# Nanobody mutations at a helix and loop surface of an enamine/imine deaminase

The nanobody studied here covered one face of a helix, together with neighbouring loops and the edge of a strand, on an enamine/imine deaminase from Betaproteobacteria. All structures and binding effects below were predicted computationally, and none was measured in an experiment.

Target sequence: MSISTSGPVTRHHVGARLSEIAIHHGTVYLAGQIPENSPGADMRVQTEEVLCHVERLLNEAGSSKAHILMCQIFIREAQDIAAMNAVWDAWIVPGHTPPRATVIAPAINPDYRIEVIVTAAQIAAD

Starting nanobody (VHH) sequence: QVQLVESGGGLVQAGGSLRLSCAASGYTVRDYDHGWYRQAPGKERELVAGIIRGSDISYYADSVKGRFTISRDNAKNTVYLQMNSLKPEDTAVYYCAARKHRSRGLAYWGQGTQVTVSS

Modelled complex:
């Protein structure tokens, strides 16, 4: 067992049902990011919001969008993939594109077209 | 108790500018996501611009991108929407909203301010 001050698992923004961030041995796990500020908006707007949430939480956890280890994307409609990719392609860091999977899965809230799950590495001191 | 009060709306000619303010009380604006939303008669409320808590990261609806700018002044506990190059289709009631954490739709809303753009 680790004896560090961070313990085995560090959590940020702990709620009754989920934590926004969990960190273990330098790996950051984010809760699924949803476009809760832009319900009903088109895919471009919703993807921009969701990626902003991802970026903020990664930065808070001592990581960055250049340090993503895995990105799982769920979209509601296949015809939205081009709009989502346009936002994604503008957002990623060239040379640091993460592993990614995109699948169709209906979100529980019909006003959400996208949900994104991210695992990332914390930035090493050296 | 959380309260948001919008101001700065009014009547303006097409091509003109307005700056909307959302004065917040009962919370620190840095700790909340904020959005400006608008609703024209007979239409559903739509997001216009958003700004992410703890940062200056912002995003915009395509219809306003390049014309509108959302910003936050933490010292005044106020969120702004600068609206330039206004068009008649921008006519709506504009609302400020704040959301903290994963609220599952729970947000705090202002009462709205009318913006009318004449041709």
């Amino acid at each position: 067992m680790s004896i560090s001050t961070s313990g085995p698992v560090t959590r940020h923004h702990v709620g009754a049902r989920l934590s926004e961030i969990a960190i273990h041995h330098g790996t950051v796990y984010l809760a699924g990011q949803i476009p809760e500020n832009s319900p009903g908006a088109d895919m471009r707007v919703q993807t921009e919001e969701v990626l902003c949430h991802v970026e903020r939480l990664l930065n808070e956890a001592g990581s960055s969008k250049a340090h993503i280890l895995m990105c799982q994307i769920f979209i509601r409609e296949a015809q939205d993939i081009a709009a989502m990719n346009a936002v994604w392609d503008a957002w990623i860091v060239p040379g640091h594109t993460p592993p990614r999977a995109t699948v169709i899965a209906p979100a529980i809230n019909p006003d959400y077209r996208i949900e994104v799950i991210v695992t990332a590495a914390q930035i090493a001191a050296d | 108790q959380v309260q948001l009060v919008e101001s700065g709306g009014g009547l303006v000619q097409a091509g003109g500018s307005l700056r909307l303010s959302c004065a917040a009380s009962g919370y620190t604006v840095r700790d909340y996501d904020h959005g400006w939303y608008r609703q024209a008669p007979g239409k559903e409320r739509e997001l216009v611009a958003g700004i992410i808590r703890g940062s200056d990261i912002s995003y915009y609806a395509d219809s306003v991108k390049g014309r509108f700018t959302i910003s936050r002044d933490n010292a005044k506990n106020t969120v702004y929407l600068q609206m330039n190059s206004l068009k008649p289709e921008d006519t709506a009631v504009y609302y400020c909203a704040a959301r903290k954490h994963r609220s599952r739709g729970l947000a705090y809303w202002g009462q709205g301010t009318q913006v009318t753009v004449s041709s």

Residues are numbered sequentially along each chain, without an antibody numbering scheme. In the starting model, binder CDR2 lay along the target helix, with Tyr59 against target Glu48, Glu49 and Cys52, Ile52 against target Cys52 and Arg56, and Ile57 against target Cys52 and Glu55. Binder Asp33, Tyr37 and Arg99 gathered around the target loop carrying Glu36 and Asn37, while binder Arg102 reached target Leu18, Glu20 and Gly32. Each mutant was built on, and compared with, the best design up to that point, called the parent sequence.

## The helix face and CDR3

Binding was evaluated for Y59F+S103M, which was predicted to help. In CDR2, binder Tyr59 had packed against target Glu48, Glu49 and Cys52 and hydrogen bonded to target Asn37. Phe59 kept the packing but lacked the hydroxyl for that bond. In CDR3, binder Ser103 had only grazed target Glu36, whereas the longer, nonpolar Met103 reached target Leu18. Either change could have improved the hydrophobic fit, and this mutant alone could not separate them. Both were carried forward in the new parent sequence.

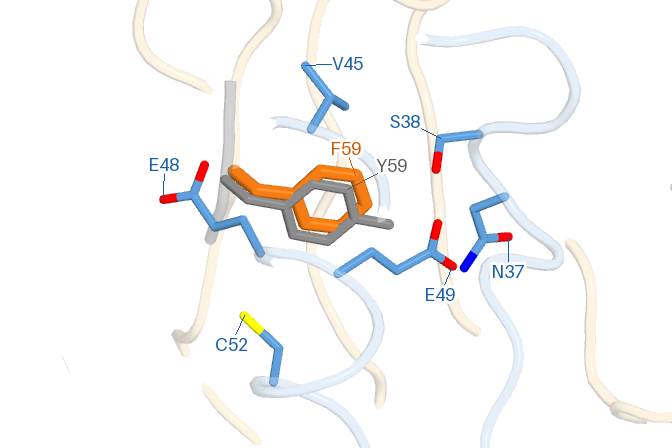
Y59F is shown near target Asn37, Glu48, Glu49 and Cys52, with the old side chain in gray, the new one in orange and target residues in blue. In every panel, a dashed line is a polar contact in that particular model; some don't hold up in repeat predictions, and the text doesn't count them.

In this binder, F59P+R104N greatly reduced predicted binding. Of the helix residues that binder Phe59 had covered, Pro59 retained only Glu49, and binder Ile52 and Ile57 lost their contacts with target Arg56 and Glu55, respectively. Proline has little reach and constrains the backbone, which may have disturbed the seating of CDR2. Position 104 in CDR3 made no stable target contact as either arginine or asparagine, so F59P was the likelier cause.

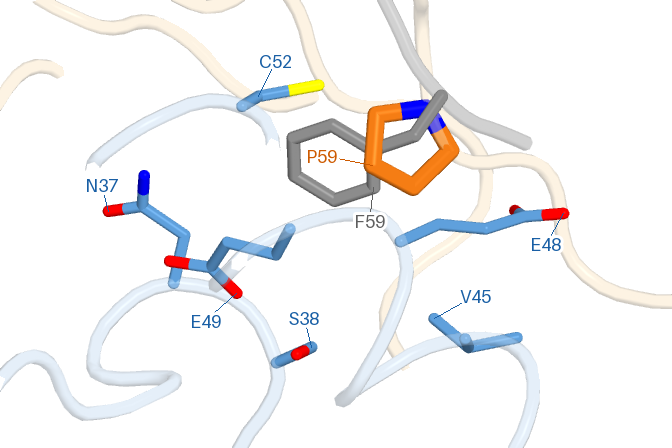
F59P is shown with target Glu48, Glu49 and Cys52.

The reversion F59Y weakened the modelled interaction with the target. Binder Tyr59 regained its hydrogen bond to target Asn37 and packed on Glu49 and Cys52, but no longer on Glu48, and binder Met103 left target Leu18. Because only position 59 changed, this mutant showed that phenylalanine was preferred there in its own right. The hydroxyl may have held the ring in a less favorable position, or its hydrogen bond may not have repaid the cost of removing it from water.

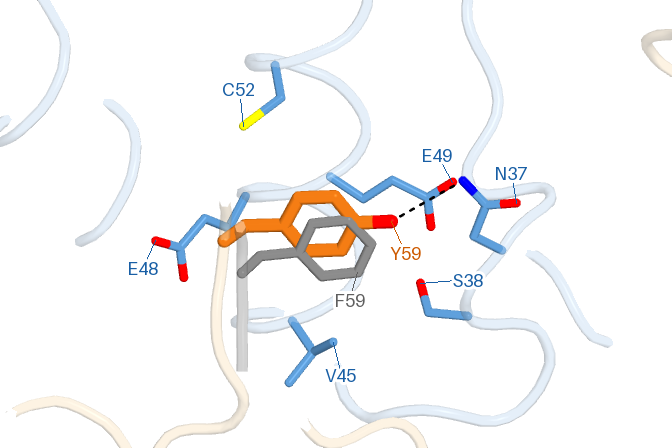
F59Y is shown with target Asn37, Glu48, Glu49 and Cys52.

Introducing F59T into the parent sequence severely loosened its predicted grip on the target. Where the binder's phenyl ring had rested on the helix, the short threonine only brushed target Val45 and Glu48. Binder Ile52, Ile57 and Asp62 also lost packing against target Arg56, Glu55 and Arg44, respectively. These losses ran the length of the helix, suggesting that a large side chain at 59 helped to position its neighbours.

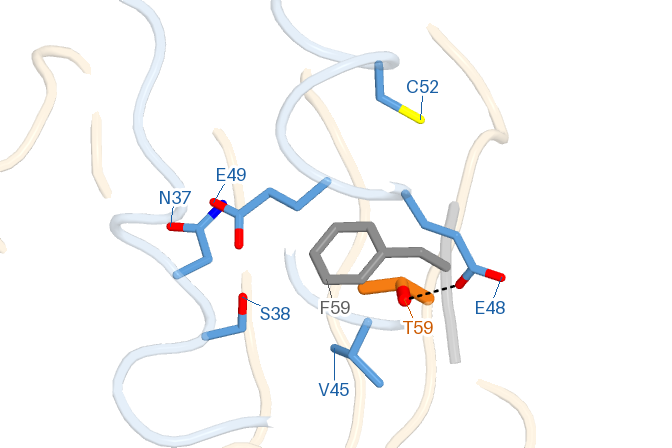
F59T is shown with target Val45, Glu48, Glu49 and Cys52.

Binding was next computed for R104S, which neither helped nor hurt appreciably. Neither arginine nor serine at this CDR3 position engaged the target consistently, so removing the long, charged side chain cost no direct contact. The salt bridge between binder Arg102 and target Glu20 also disappeared without an evident penalty. The parent sequence was retained.

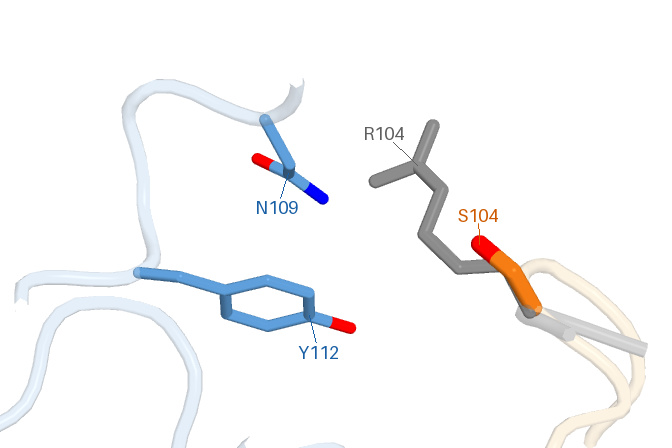
R104S is shown with target Asn109 and Tyr112.

## The Glu36–Asn37 loop and the adjoining CDR3

D33N sharply reduced the predicted binding of this nanobody. Binder Asp33, in CDR1, had packed against and hydrogen bonded to target Asn37, although it lay near the like charge of target Glu36. Asn33 removed that repulsion and hydrogen bonded to Glu36 instead, but gave up Asn37. A carboxylate is a strong acceptor for an asparagine amide, and this pairing appeared to be worth more than relief of the charge conflict.

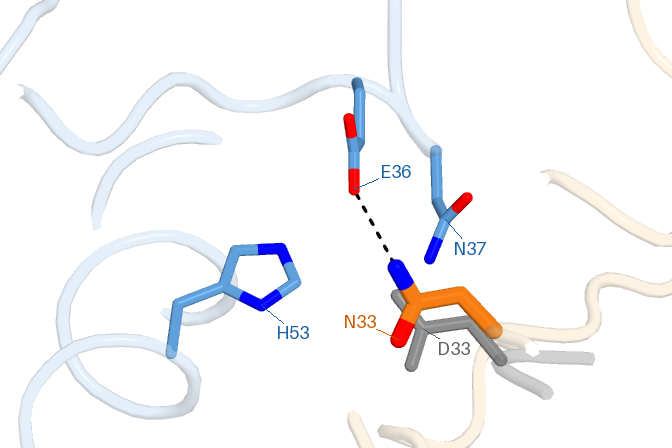
D33N is shown with target Glu36, Asn37 and His53.

R104F left the modelled interaction essentially unchanged. Like the arginine it replaced, binder Phe104 found no lasting partner on the target, so its aromatic surface added nothing to the interface. Binder Asp33 was no longer close to target Glu36, but this brought no clear benefit, and the mutation was not kept.

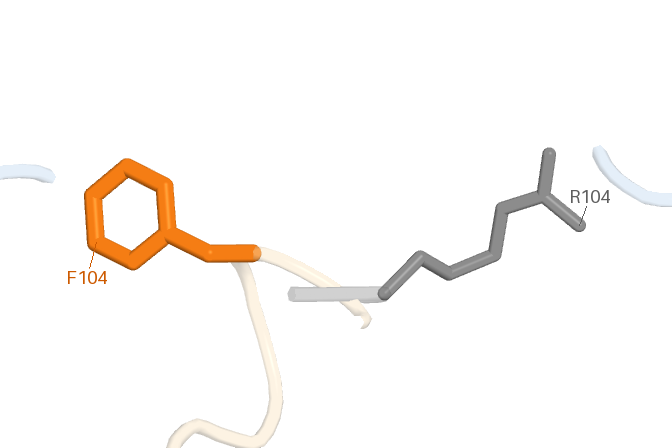
R104F is shown with the old binder superposed on the new pose and no target residue near enough to be drawn.

## CDR2 on the helix, with accompanying CDR1 and CDR3 sites

Placing I52H in the parent sequence greatly loosened its predicted hold. Binder Ile52 had packed against target Cys52, His53 and Arg56. With histidine, the complex could not be modelled with confidence, so no new contacts could be assigned. A polar, planar ring was plausibly a poor substitute for a compact aliphatic group pressed against the helix.

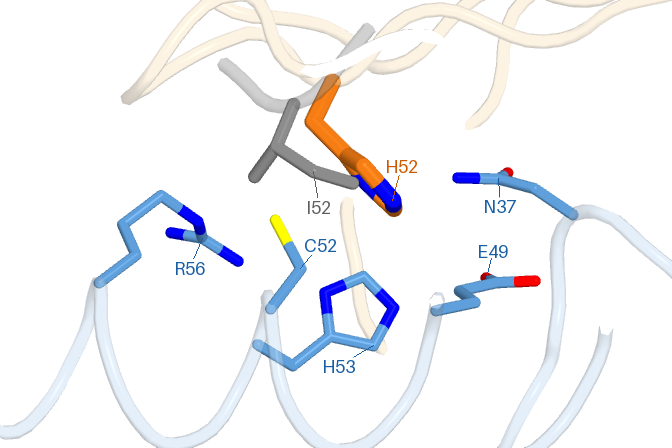
I52H is shown with target Cys52, His53 and Arg56.

Binding was assessed for F59N, which was predicted to hurt it badly. The packing of binder Phe59 on target Glu48, Glu49 and Cys52 gave way to a model with no reliable binding orientation. As with threonine, a small polar side chain probably could not cover the cysteine and the aliphatic stems of the glutamates.

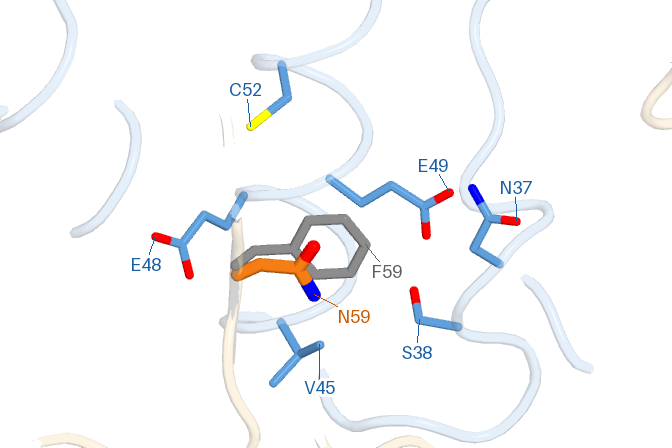
F59N is shown near target Glu48, Glu49 and Cys52, with the mutant superposed on the earlier design's pose.

In this binder, F59Y+R99K caused a large fall in predicted binding. Binder Tyr59 again hydrogen bonded to target Asn37, but its helix packing shrank to Glu49. In CDR3, Lys99 preserved the packing on target Glu36 and the hydrogen bond to its backbone, but lost the bond that Arg99 had made to Asn37. Lysine lacks the broad guanidinium group that can bridge neighbouring acceptors. Since F59Y alone had been less damaging, R99K probably added to the loss, although it was not tested separately.

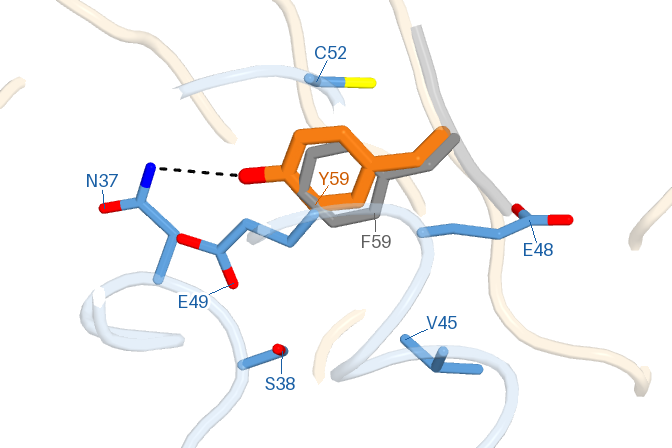
F59Y is shown with target Asn37, Glu49 and Cys52.

I52Y+R102H markedly weakened the computed interaction, and no dependable pose was obtained. Binder Ile52 had fitted against target Cys52, His53 and Arg56, where tyrosine may have been too bulky. Binder Arg102 had formed a salt bridge with target Glu20 and hydrogen bonds with the Gly32 backbone and, through its own backbone, with Glu36. A shorter, mostly neutral histidine would be unlikely to reproduce those side-chain interactions. Either mutation could have accounted for the result.

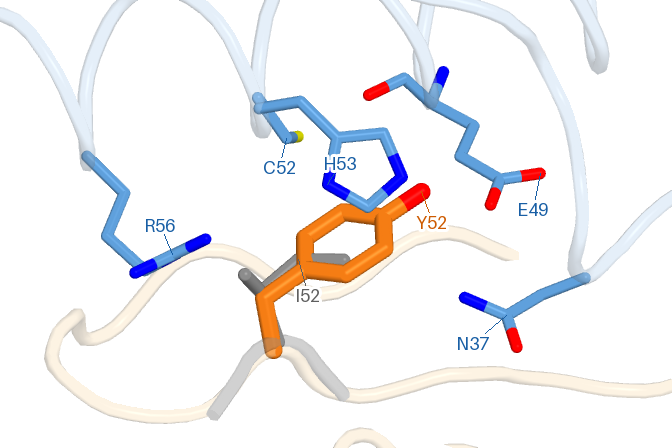
I52Y is shown near target Cys52, His53 and Arg56, with the mutant superposed on the earlier design's pose.

Adding D33M+F59N to the parent sequence also loosened its predicted grip severely, leaving the binder's placement uncertain. The pair removed both the binder carboxylate that bonded to target Asn37 and the ring that covered the target helix. F59N had produced a similar result alone, so nothing firm could be concluded about methionine at 33.

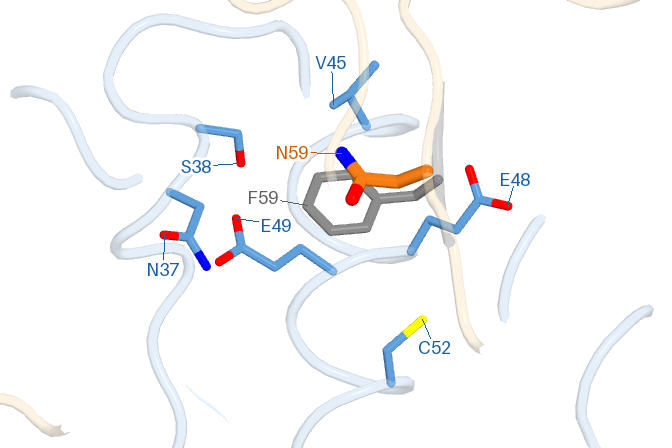
F59N is shown near target Asn37, Glu48, Glu49 and Cys52, with the mutant superposed on the earlier design's pose.

Binding was evaluated for R53K+R104K, which made little predicted difference. In CDR2, binder Lys53 packed against target Arg56 as Arg53 had done, and it preserved the same proximity of positive charges. Binder Lys104, like Arg104, had no persistent target contact. With charge and contacts conserved, the neutral result was unsurprising, and the parent sequence stayed in place.

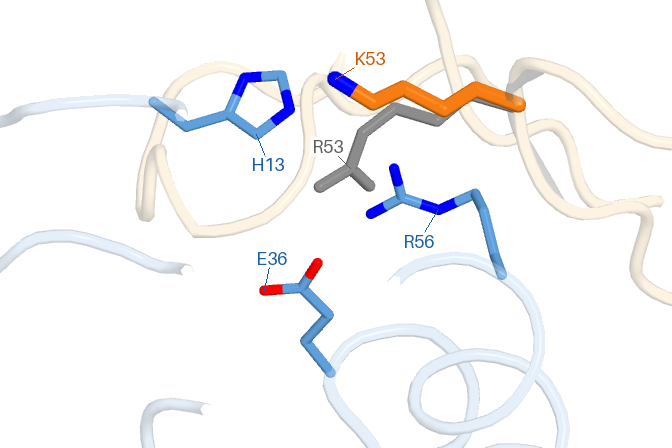
R53K is shown with target His13, Glu36 and Arg56.

D33L+I52V strongly reduced modelled binding. Binder Leu33 packed against target Asn37 and His53 but could not hydrogen bond as Asp33 had. Binder Val52 kept target Cys52 and Arg56 while losing His53. Elsewhere, binder Arg99 lost its bond to the target Glu36 backbone, binder Met103 moved from target Leu18 to Ile34, and binder Phe59 gained contact with target Asn37. The added packing apparently did not compensate for the disrupted polar network, although this mutant did not isolate either mutation.

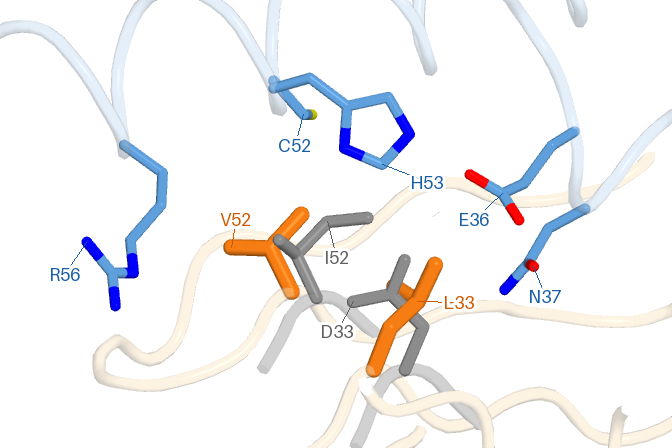
D33L+I52V is shown with target Glu36, Asn37, Cys52, His53 and Arg56.

## CDR2 and the target surface around Cys52 and Arg56

I57L greatly strengthened the predicted interaction with the target. Binder Ile57 had packed on target Cys52 and Glu55, and Leu57 retained both while extending to Arg56. Leucine branches one carbon farther from the backbone, which probably let it lie against the aliphatic part of the arginine. The gain came even though binder Met103 lost contact with target Leu18. This mutant became the parent sequence.

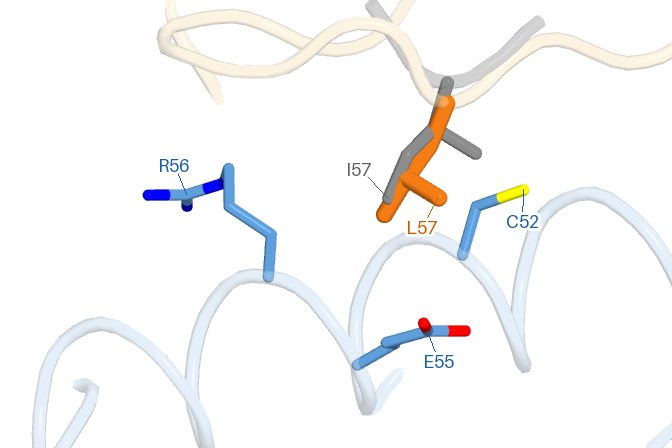
I57L is shown with target Cys52, Glu55 and Arg56.

Introducing F59L into this new parent sequence loosened its predicted grip. Binder Leu59 packed on target Glu48 and Glu49, just as Phe59 did in this background, so the differences lay elsewhere. Binder Leu57 lost target Glu55 and Arg56, and binder Ile52 shifted from target Arg56 to His53. Leucine thus preserved the local contacts, but the larger, flat ring seemed better at holding the rest of CDR2 against the helix.

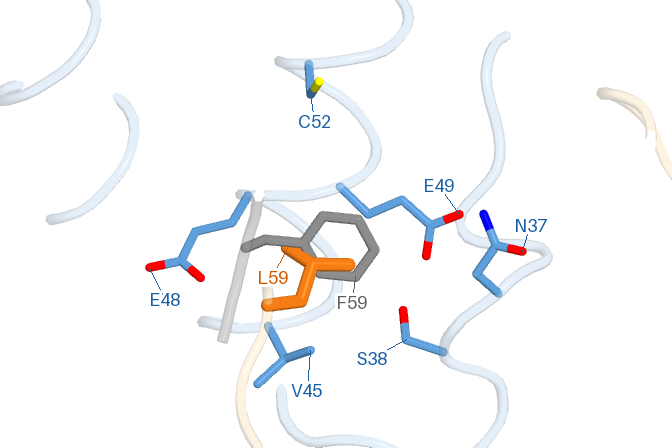
F59L is shown with target Glu48, Glu49 and Cys52.

Binding was computed for I52V alone, which had no clear effect. Binder Val52 maintained the packing of Ile52 on target Cys52 and Arg56 and also touched His53, while binder Arg102 lost contact with target Leu18. A slightly smaller branched aliphatic residue was therefore tolerated, though it was not adopted. This pointed to D33L as the main liability in D33L+I52V, with the caveat that the parent sequences differed.

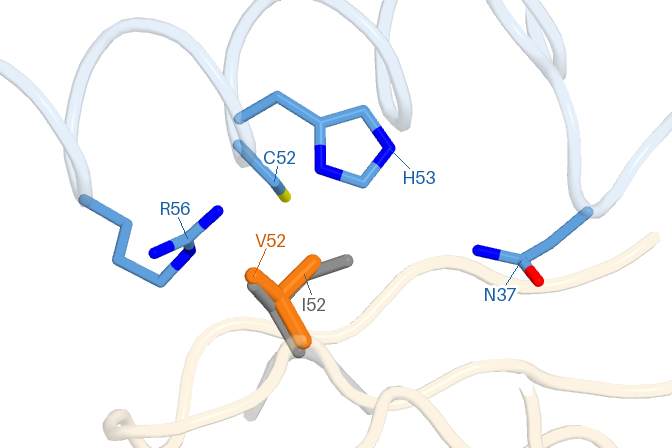
I52V is shown with target Cys52, His53 and Arg56.

In this binder, L57F+R99Y reduced predicted binding. Binder Phe57 contacted the same target residues as Leu57, namely Cys52, Glu55 and Arg56. Binder Tyr99 packed on target Asn37 but lost the hydrogen bond that Arg99 had made to it, along with the packing on Glu36. Binder Leu47 also left target Ser38. The contacts implicated R99Y, which removed a positive charge beside an acidic residue, but a poorer fit of Phe57 could not be excluded.

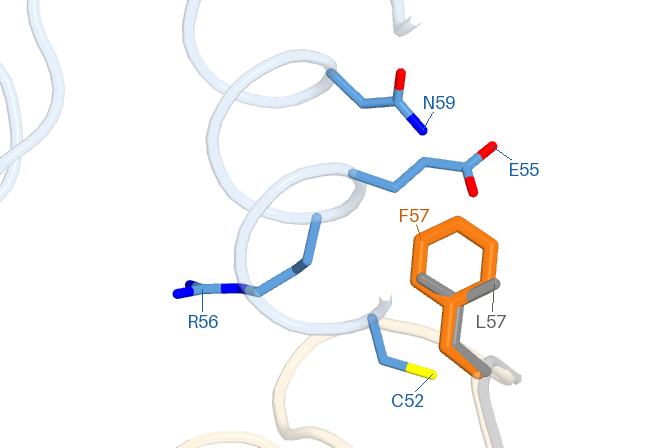
L57F is shown with target Cys52, Glu55 and Arg56.

## The resulting interface

The best design overall carried I57L+Y59F+S103M. Its interface was modelled with confidence, and it was predicted to bind far better than the starting nanobody.

Final nanobody sequence: QVQLVESGGGLVQAGGSLRLSCAASGYTVRDYDHGWYRQAPGKERELVAGIIRGSDLSFYADSVKGRFTISRDNAKNTVYLQMNSLKPEDTAVYYCAARKHRMRGLAYWGQGTQVTVSS

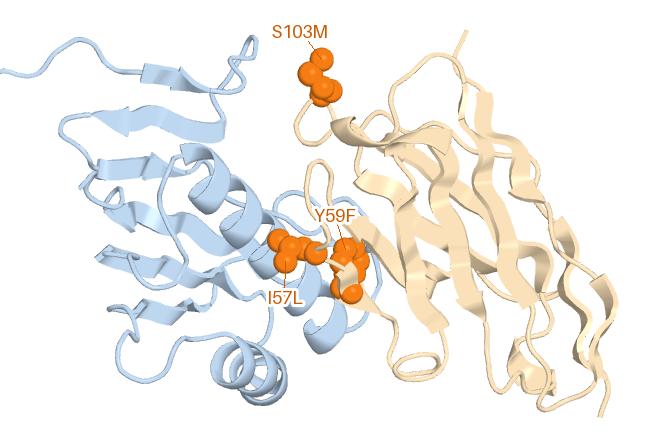
The whole final complex is shown with the target in pale blue, the binder in pale orange and the side chains that differ from the start as orange spheres.

On the target helix from Glu48 to Arg56, the predictions favored closely fitted nonpolar side chains from CDR2. Binder position 59 did best with phenylalanine, while tyrosine and leucine were worse and threonine and asparagine far worse, as was a mutant containing proline. Position 57 favored leucine over isoleucine. Position 52 accepted isoleucine or valine, whereas mutants with histidine or tyrosine there fared poorly.

At the target's Glu36–Asn37 loop, the predictions favored keeping the hydrogen bonds to Asn37, most clearly from binder Asp33 and probably from Arg99. Binder Arg102, which reached target Glu20 and Gly32, also appeared worth retaining, though it was changed only alongside another mutation. Framework contacts from binder Tyr37, Leu47, Asp62 and Lys65 to target Asn37, Ser38, Arg44 and Glu48, respectively, persisted but were never tested by mutation. Position 104 was permissive, position 53 tolerated lysine, and the contribution of Met103 remained unresolved. The changes to avoid, according to the models, were small or polar residues at 59, rings at 52, and loss of the carboxylate at 33.